# Engineering a minibinder against a ketosteroid isomerase-like protein

The target was a bacterial ketosteroid isomerase-like protein, possibly a single domain of it. Its binding site comprised an exposed strand edge, the largely hydrophobic sheet face beside it, and a neighbouring helix.

Target sequence: MDARTKQHQLDTAAMAAIVDALAKAKSRQDIDAAMAVYHPQCVLEAPPFGSRREGSAQIHASLEGFFSLFPDYAVSLQGQAVSGDTLVSWGSIHLTLTGTPGGQVPNGKRATVPVFILFRFRDDRVIWESFNFDLASLCRQSGVSLDAFASASN

Starting binder, 67 residues: GLEISAYQNENGIVVAEIKEDEEGPDDYEVIDEVVDETFPDFSPEQKEELRANLKMPLEIFRELRRQ

This is the structural model for those sequences.
């Protein structure tokens, strides 16, 4: 048993509750509620888009852009696992793509794809998030090619 | 070693805690044991799905430690 780490770490239930609140906020497109979960120095990465955002202003703008592309985004969590200060959540996301940077026209059908999301915590807030979903399946279900997001890498 | 504890919350979500000091050669036996002991009433299909789902975060935690 590691008694010293308990003094400065959230327990598993508290971490899970924070992530559940964030998942619910994002599933409502409630940016203010989501921003309350993020630490002001948080780094938000989305490897399928090749993106990295740091700090409240960049994360806020990223959420605005994301919900513009996916105005009906929702996540259905199936499980969570914690090791130390890191939490991995997994499940499915449900979302309808409305456009692409390159001008391909999506088919308007709601996609359901696997997701796994990594989190780290500081000061009872999310300090790091890595948002990982099956982009190939999203593109296939949306009627666009995988290259639809290639110009978004910046 | 590898220690795993898990429970199902009131929303049906499995929540696991994974502690590992060193990787072992056959750590998936720990996953099998936790699933069978913690969730004896899960169907065989639910148990197999949970076993597969717990392997992913374990490998992610290992990769994060290597970085």
């Amino acid at each position: 048993m590691d008694a010293r780490t308990k003094q400065h770490q959230l327990d598993t239930a508290a971490m899970a509750a924070i992530v559940d609140a964030l998942a619910k906020a994002k599933s409502r497109q409630d940016i203010d509620a989501a921003m309350a979960v993020y630490h002001p120095q948080c780094v938000l990465e989305a490897p399928p888009f090749g993106s990295r955002r740091e700090g409240s202003a960049q994360i806020h703008a990223s959420l605005e852009g994301f919900f513009s592309l996916f105005p009906d985004y929702a996540v259905s969590l199936q499980g969570q696992a914690v090791s130390g200060d890191t939490l991995v959540s997994w499940g499915s996301i449900h979302l309808t793509l409305t456009g692409t940077p390159g001008g391909q026209v999506p088919n308007g059908k709601r996609a359901t794809v696997p997701v796994f999301i990594l989190f780290r915590f500081r000061d009872d807030r999310v300090i790091w998030e890595s948002f990982n979903f099956d982009l190939a399946s999203l593109c296939r279900q949306s009627g666009v090619s995988l290259d639809a997001f290639a110009s978004a890498s910046n | 070693g590898l220690e795993i504890s898990a429970y199902q919350n009131e929303n049906g979500i499995v929540v696991a805690e994974i502690k590992e000091d060193e990787e072992g050669p056959d750590d998936y036996e720990v996953i099998d044991e936790v699933v069978d002991e913690t969730f004896p009433d899960f169907s065989p299909e639910q148990k197999e799905e949970l076993r597969a789902n717990l392997k992913m975060p374990l490998e992610i935690f290992r990769e994060l430690r290597r970085q």

All structures and binding effects described here were computed rather than measured.

Initially, the binder's second strand formed backbone hydrogen bonds with target Gln80 and Val82. Its second helix lay across the sheet, covering target Val88, Trp90, Phe116 and Leu118. Each step mutated the best design so far, called the current lead, and was compared with it.

1. With Ala16→Val + Phe61→Leu, predicted affinity fell sharply. Binder position 16, in the second strand, kept its backbone bonds, while Leu61, in the second helix, lost target Val82 but retained Ala81, Ser83, Thr86 and Val88. Binder Met56 and Pro57 also lost some packing, so the bulkier valine may have displaced the helix, although neither mutation was tested alone.

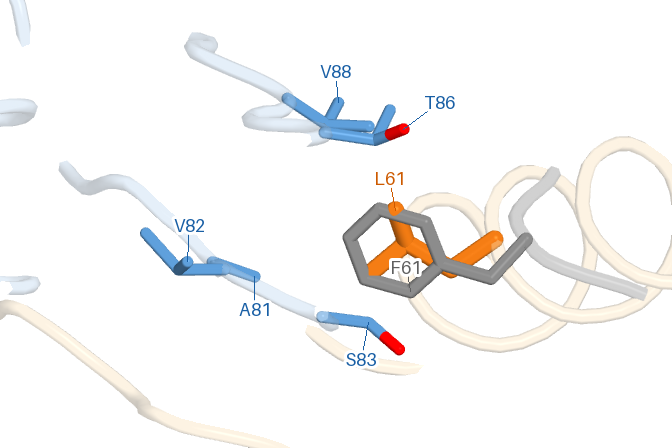
Phe61→Leu beside target Ala81, Val82, Ser83 and Val88, with the old side chain gray, the new one orange and target residues blue. These views use one predicted model apiece and draw its polar contacts as dashes; a bond that most other predictions lack is treated as absent in the text.

2. On this prediction, Ile13→Leu + Phe61→Ile made binding much weaker. Leu13, in the second strand, added contacts with target Gln78 and Gln80, but Ile61 reached only target Ser83 and Val88. A side chain branched near the backbone probably covered this patch less well than the flat ring.

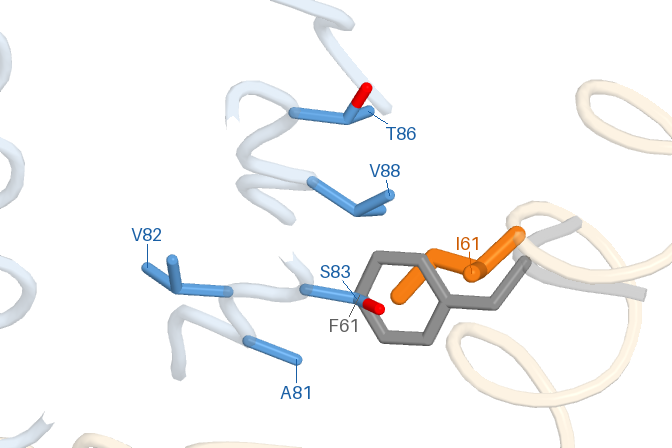
Phe61→Ile beside target Ala81, Val82, Ser83, Thr86 and Val88.

3. Val15→Ile + Val34→Ala pushed modelled binding downward. Ile15, in the second strand, kept target Ala16 and added Gln80, while position 34, in the first helix, had no steady target contact in either form. The contacts did not explain the loss; alanine may have loosened the binder's own packing.

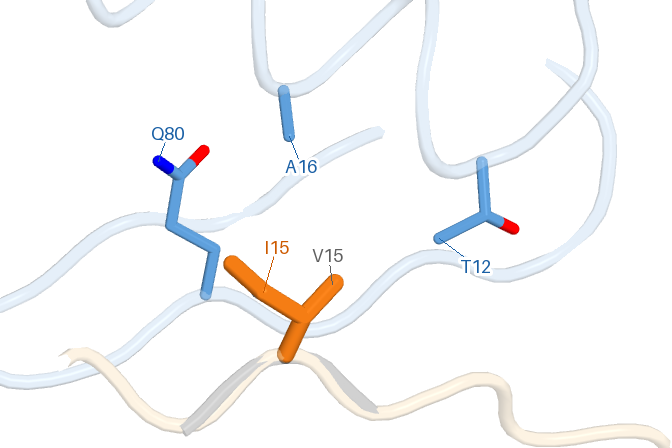
Val15→Ile beside target Thr12, Ala16 and Gln80.

4. In predicted binding, Asn9→Arg + Asp32→Ala was an improvement, and the variant became the current lead. Asn9, in the first strand, had made no lasting contact, whereas the long, positively charged arginine formed a salt bridge with target Asp20 and a hydrogen bond to target Gln80. Position 32, in the first helix, stayed off the interface, making arginine the likelier contributor.

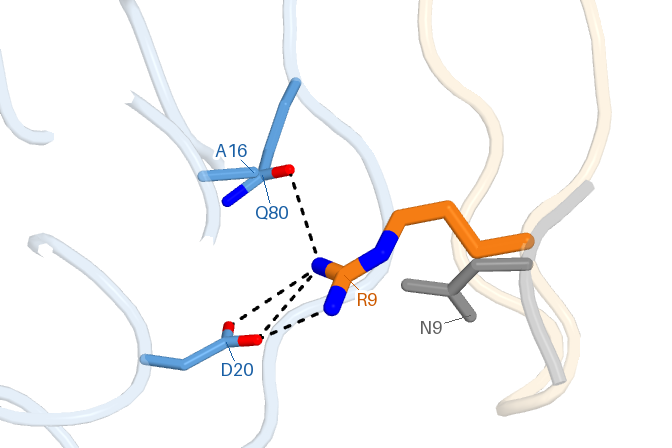
Asn9→Arg beside target Ala16, Asp20 and Gln80.

5. With Ile60→Val + Phe61→His, computed affinity dropped steeply. Val60, in the second helix, lost target Val88 and Phe116 while gaining Thr86, and His61 merely grazed target Ser83. Binder Ile18 also lost its backbone bond to that serine. Smaller or more polar side chains apparently covered the hydrophobic sheet poorly.

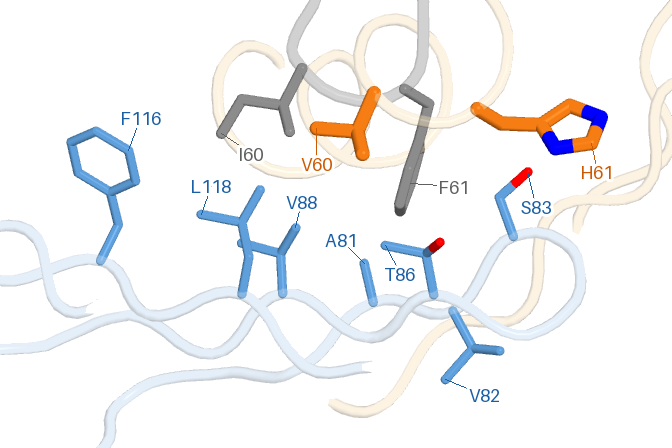
Ile60→Val + Phe61→His beside target Ser83, Thr86, Val88, Phe116 and Leu118.

6. Leu54→Gln + Phe61→Val was predicted to make binding far weaker. Leu54, in the second helix, had rested against target Trp90, and Phe61 had covered the patch around target Val88. The variant could not be placed reliably, so lost hydrophobic packing was only a plausible explanation.

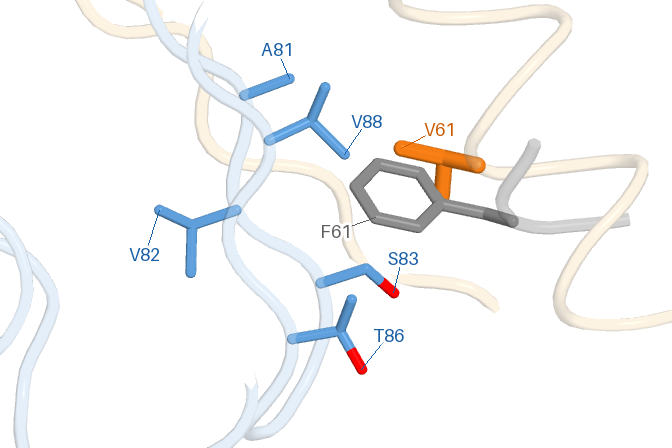
Phe61→Val beside target Ala81, Val82, Ser83, Thr86 and Val88.

7. Val15→Ile + Pro57→Ala pushed predicted binding upward, and both mutations joined the current lead. Ile15 packed against target Thr12 and Gln80, which valine had only brushed. In the second helix, proline had lain against target Ala81, Val88 and Trp90, whereas alanine made only glancing contacts. Alanine may have favored a more regular helix, but the two effects were not separated, and Ile15 had accompanied a loss in step 3.

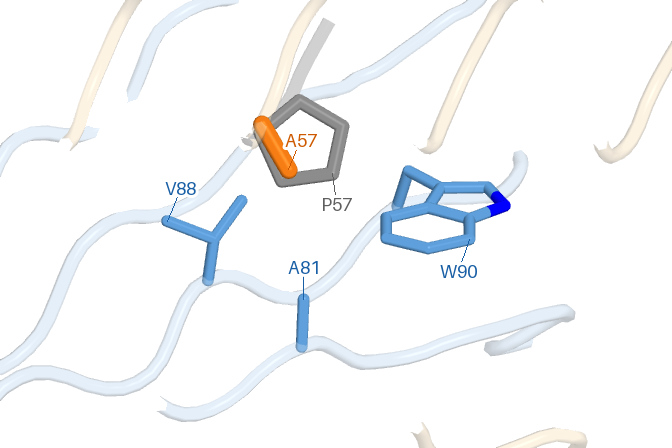
Pro57→Ala beside target Ala81, Val88 and Trp90.

8. In modelled binding, Tyr7→His + Asn53→Phe was neither a gain nor a loss, and the current lead stood. Position 7, in the first strand, gave up a faint contact with target Thr12. Phe53, in the second helix, kept target Trp90 and exchanged Phe116 for Gly79, Gln80, Ala81 and Val88. Binder Leu54 meanwhile left that tryptophan, perhaps offsetting the wider coverage.

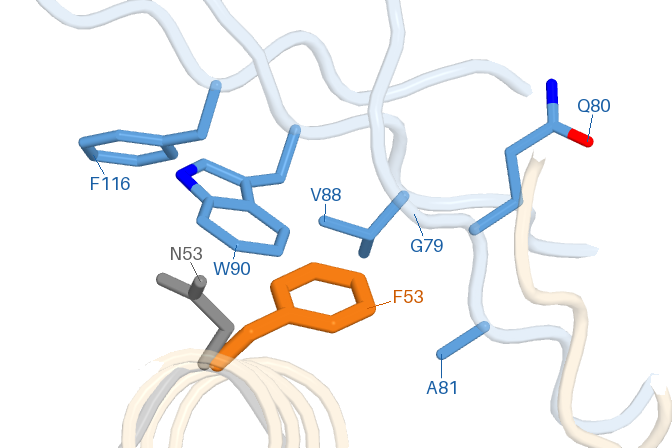
Asn53→Phe beside target Gly79, Gln80, Ala81, Val88, Trp90 and Phe116.

9. With Glu49→Asp + Leu50→Lys, expected affinity fell greatly. The original second-helix residues had only skimmed target Gln78 and Trp90, respectively, and the variant gave no dependable complex. Such light contacts explained little; a charge replacing leucine may have disturbed the binder's core.

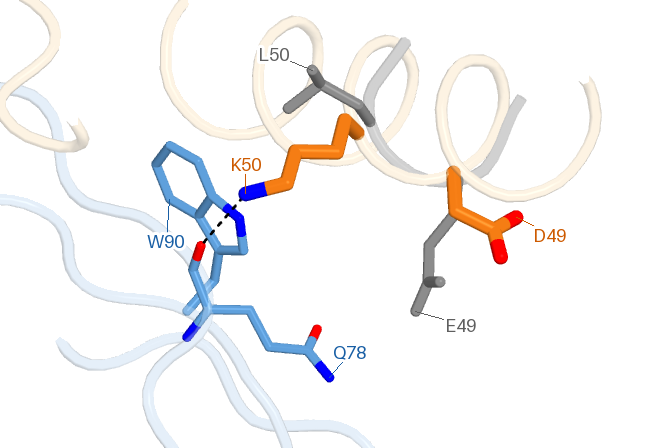
Glu49→Asp + Leu50→Lys beside target Gln78 and Trp90.

10. On this prediction, Arg9→Tyr + Leu64→Gln made binding weaker. Gln64, in the second helix, stayed against target Trp128 and added a hydrogen bond to target Arg120. Tyr9, however, lost the links to target Asp20 and Gln80, and binder Ile13 and Ile15 lost packing. These losses probably outweighed the new bond.

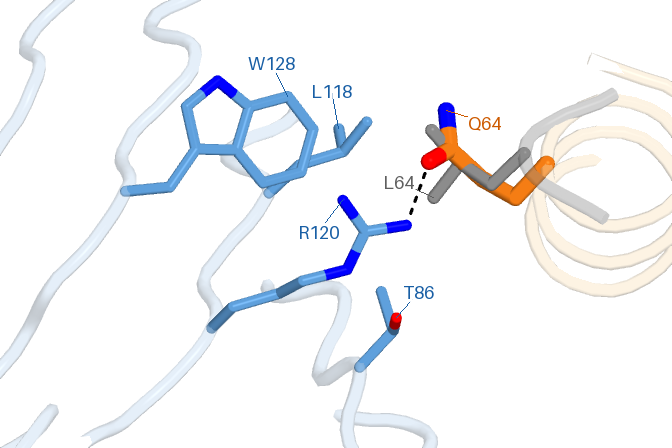
Leu64→Gln beside target Thr86, Leu118, Arg120 and Trp128.

11. Asn53→Ile + Phe61→Thr drove computed binding far downward. Ile53 met target Trp90 and Phe116 just as asparagine had, but Thr61 lost target Ala81, Val82 and Val88. Binder Ile18 also lost its hydrogen bond to target Ser83. The small, polar threonine was the likelier cause.

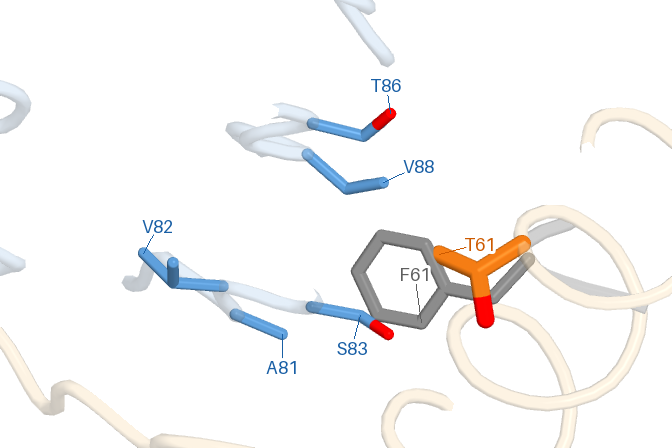
Phe61→Thr beside target Ala81, Val82, Ser83, Thr86 and Val88.

12. In predicted binding, Ile13→Thr + Glu49→Ser was about level with the current lead and was not kept. Thr13 traded target Leu77, Gly79 and Gln80 for Gln78, which binder position 49 no longer grazed. Neither original side chain appeared essential.

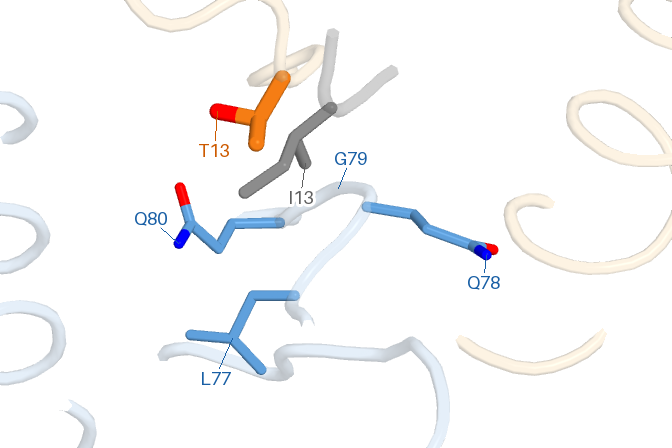
Ile13→Thr beside target Leu77, Gln78, Gly79 and Gln80.

13. With Phe42→Leu + Glu49→Ser, modelled affinity stayed about where it was, leaving the current lead in place. Binder position 42 lay in a loop off the interface, and Ser49 gave up only a marginal contact with target Gln78, consistent with both being peripheral.

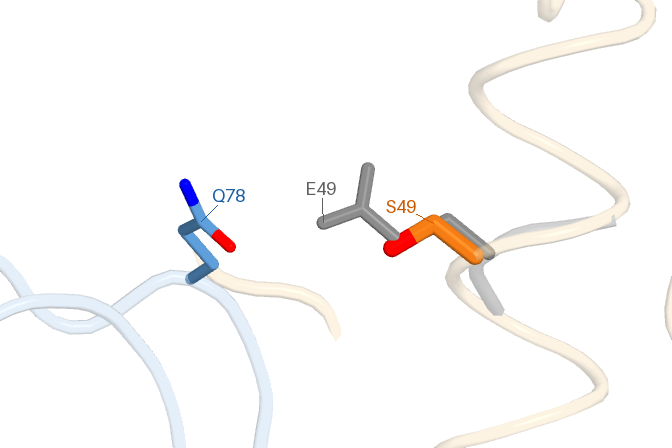
Glu49→Ser beside target Gln78.

14. Leu54→Met + Phe61→Leu was predicted to make little difference and was not adopted. Met54 preserved the contact with target Trp90. Leu61 lost target Ala81 and Val82, but binder Ala57 settled against target Val88 and Trp90, possibly compensating. Leucine was thus tolerated here, suggesting that the loss in step 1 involved Val16 or the earlier sequence context.

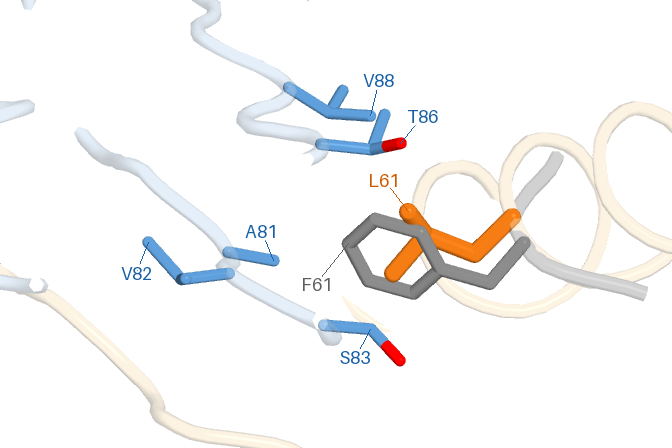
Phe61→Leu beside target Ala81, Val82, Ser83, Thr86 and Val88.

15. Ile13→Thr + Phe61→Leu hardly moved computed binding, and the current lead remained. Thr13 again shifted to target Gln78, Leu61 held target Ser83, Thr86 and Val88, and binder Ala57 gained the same packing as before. Binder Arg9 lost its hydrogen bond to target Gln80, hinting that this bond was dispensable while the salt bridge persisted.

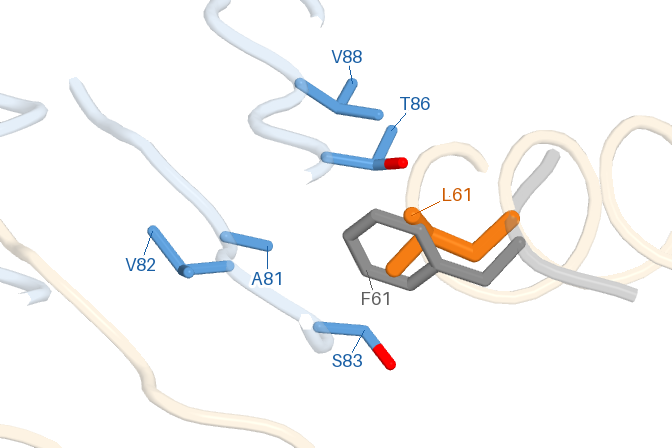
Phe61→Leu near target Ala81, Val82, Ser83, Thr86 and Val88.

16. In predicted binding, Glu17→Ile + Ile60→Val was a large setback. Glu17, in the second strand, had hydrogen-bonded to target Thr12, which an isoleucine side chain cannot do, and Ile60 had spanned target Val88, Phe116 and Leu118. No trustworthy complex emerged, and either mutation could have been responsible.

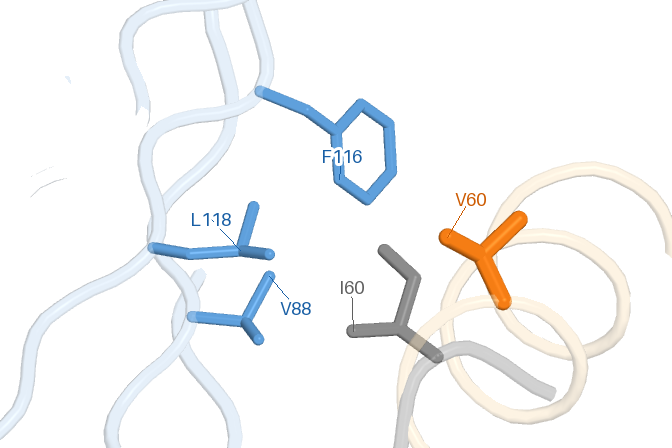
Ile60→Val, overlaid on the earlier design's pose, beside target Val88, Phe116 and Leu118.

17. With Glu17→Ile + Asn53→Tyr, expected affinity fell sharply, and the binder's placement was uncertain. Tyrosine might have crowded target Trp90 and Phe116, where Asn53 had sat. However, a similar ring had been tolerated in step 8, so removal of the glutamate was the stronger suspect.

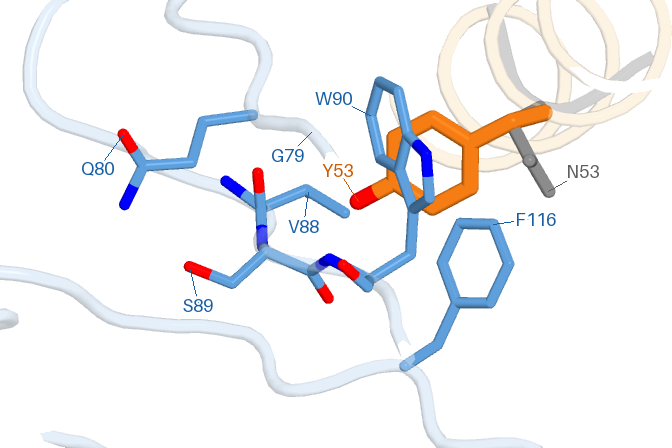
Asn53→Tyr, overlaid on the earlier design's pose, near target Val88, Trp90 and Phe116.

18. On this prediction, Arg9→Tyr + Glu17→Leu made binding much weaker. The pair removed the polar partners of target Asp20 and Thr12, and no reliable arrangement was found. Tyr9 had still allowed a defined complex in step 10, which again suggested that binder Glu17 mattered.

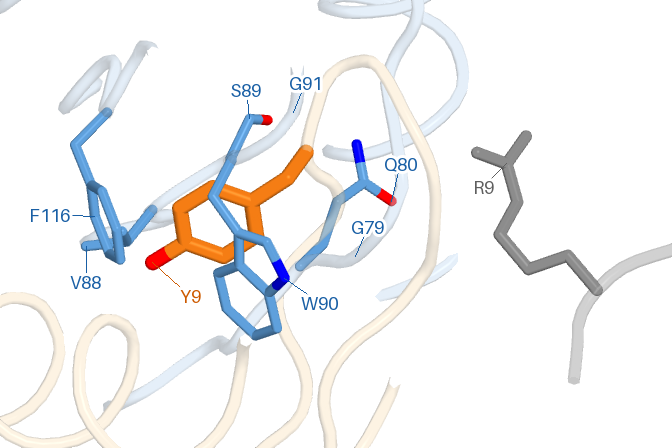
Arg9→Tyr, overlaid on the earlier design's pose, with target Gly79, Gln80, Val88, Trp90 and Phe116.

19. Ala32→Asp + Glu49→Ser left modelled binding essentially unmoved and was not retained. Neither new residue made steady contact with the target. Because restoring binder Asp32 had no evident cost, the gain in step 4 most likely came from Arg9.

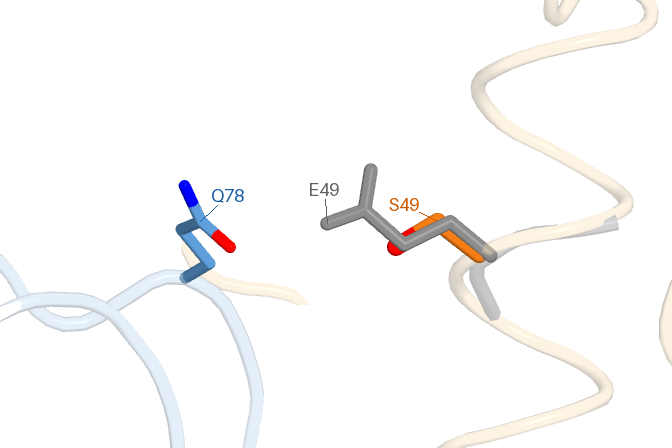
Glu49→Ser near target Gln78.

The best design overall came from step 7 and carried Asn9→Arg + Val15→Ile + Asp32→Ala + Pro57→Ala. It was predicted to bind far better than the starting design, with a confidently modelled interface.

Final binder: GLEISAYQRENGIVIAEIKEDEEGPDDYEVIAEVVDETFPDFSPEQKEELRANLKMALEIFRELRRQ

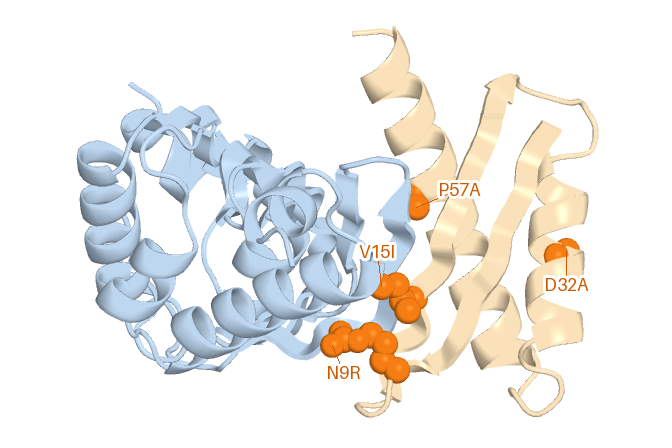
The final complex, with the target pale blue, the binder pale orange and side chains that differ from the start as orange spheres.

For this target, the predictions favored a binder strand whose Val14, Ala16 and Ile18 paired through the backbone with target Gln78, Gln80 and Val82. Facing the target's helix, they favored arginine at binder position 9 to meet Asp20 and glutamate at 17 to meet Thr12, with an aliphatic side chain at 15. Over the sheet, they favored a hydrophobic helix face built from binder Leu54, Met56, Ile60, Phe61 and Leu64, with alanine at 57 in combination with Ile15. Phenylalanine gave the broadest coverage at 61, and leucine was tolerated in the final background. Binder positions 13, 32 and 42 accepted change, as did 49 with serine and 53 with phenylalanine.

The predictions argued against β-branched or polar residues at binder position 61, valine at 16 or 60, hydrophobic replacements for Glu17, loss of Arg9, and charged or polar replacements for Leu50 and Leu54. Each caution remained an inference, because every mutation was tested alongside another.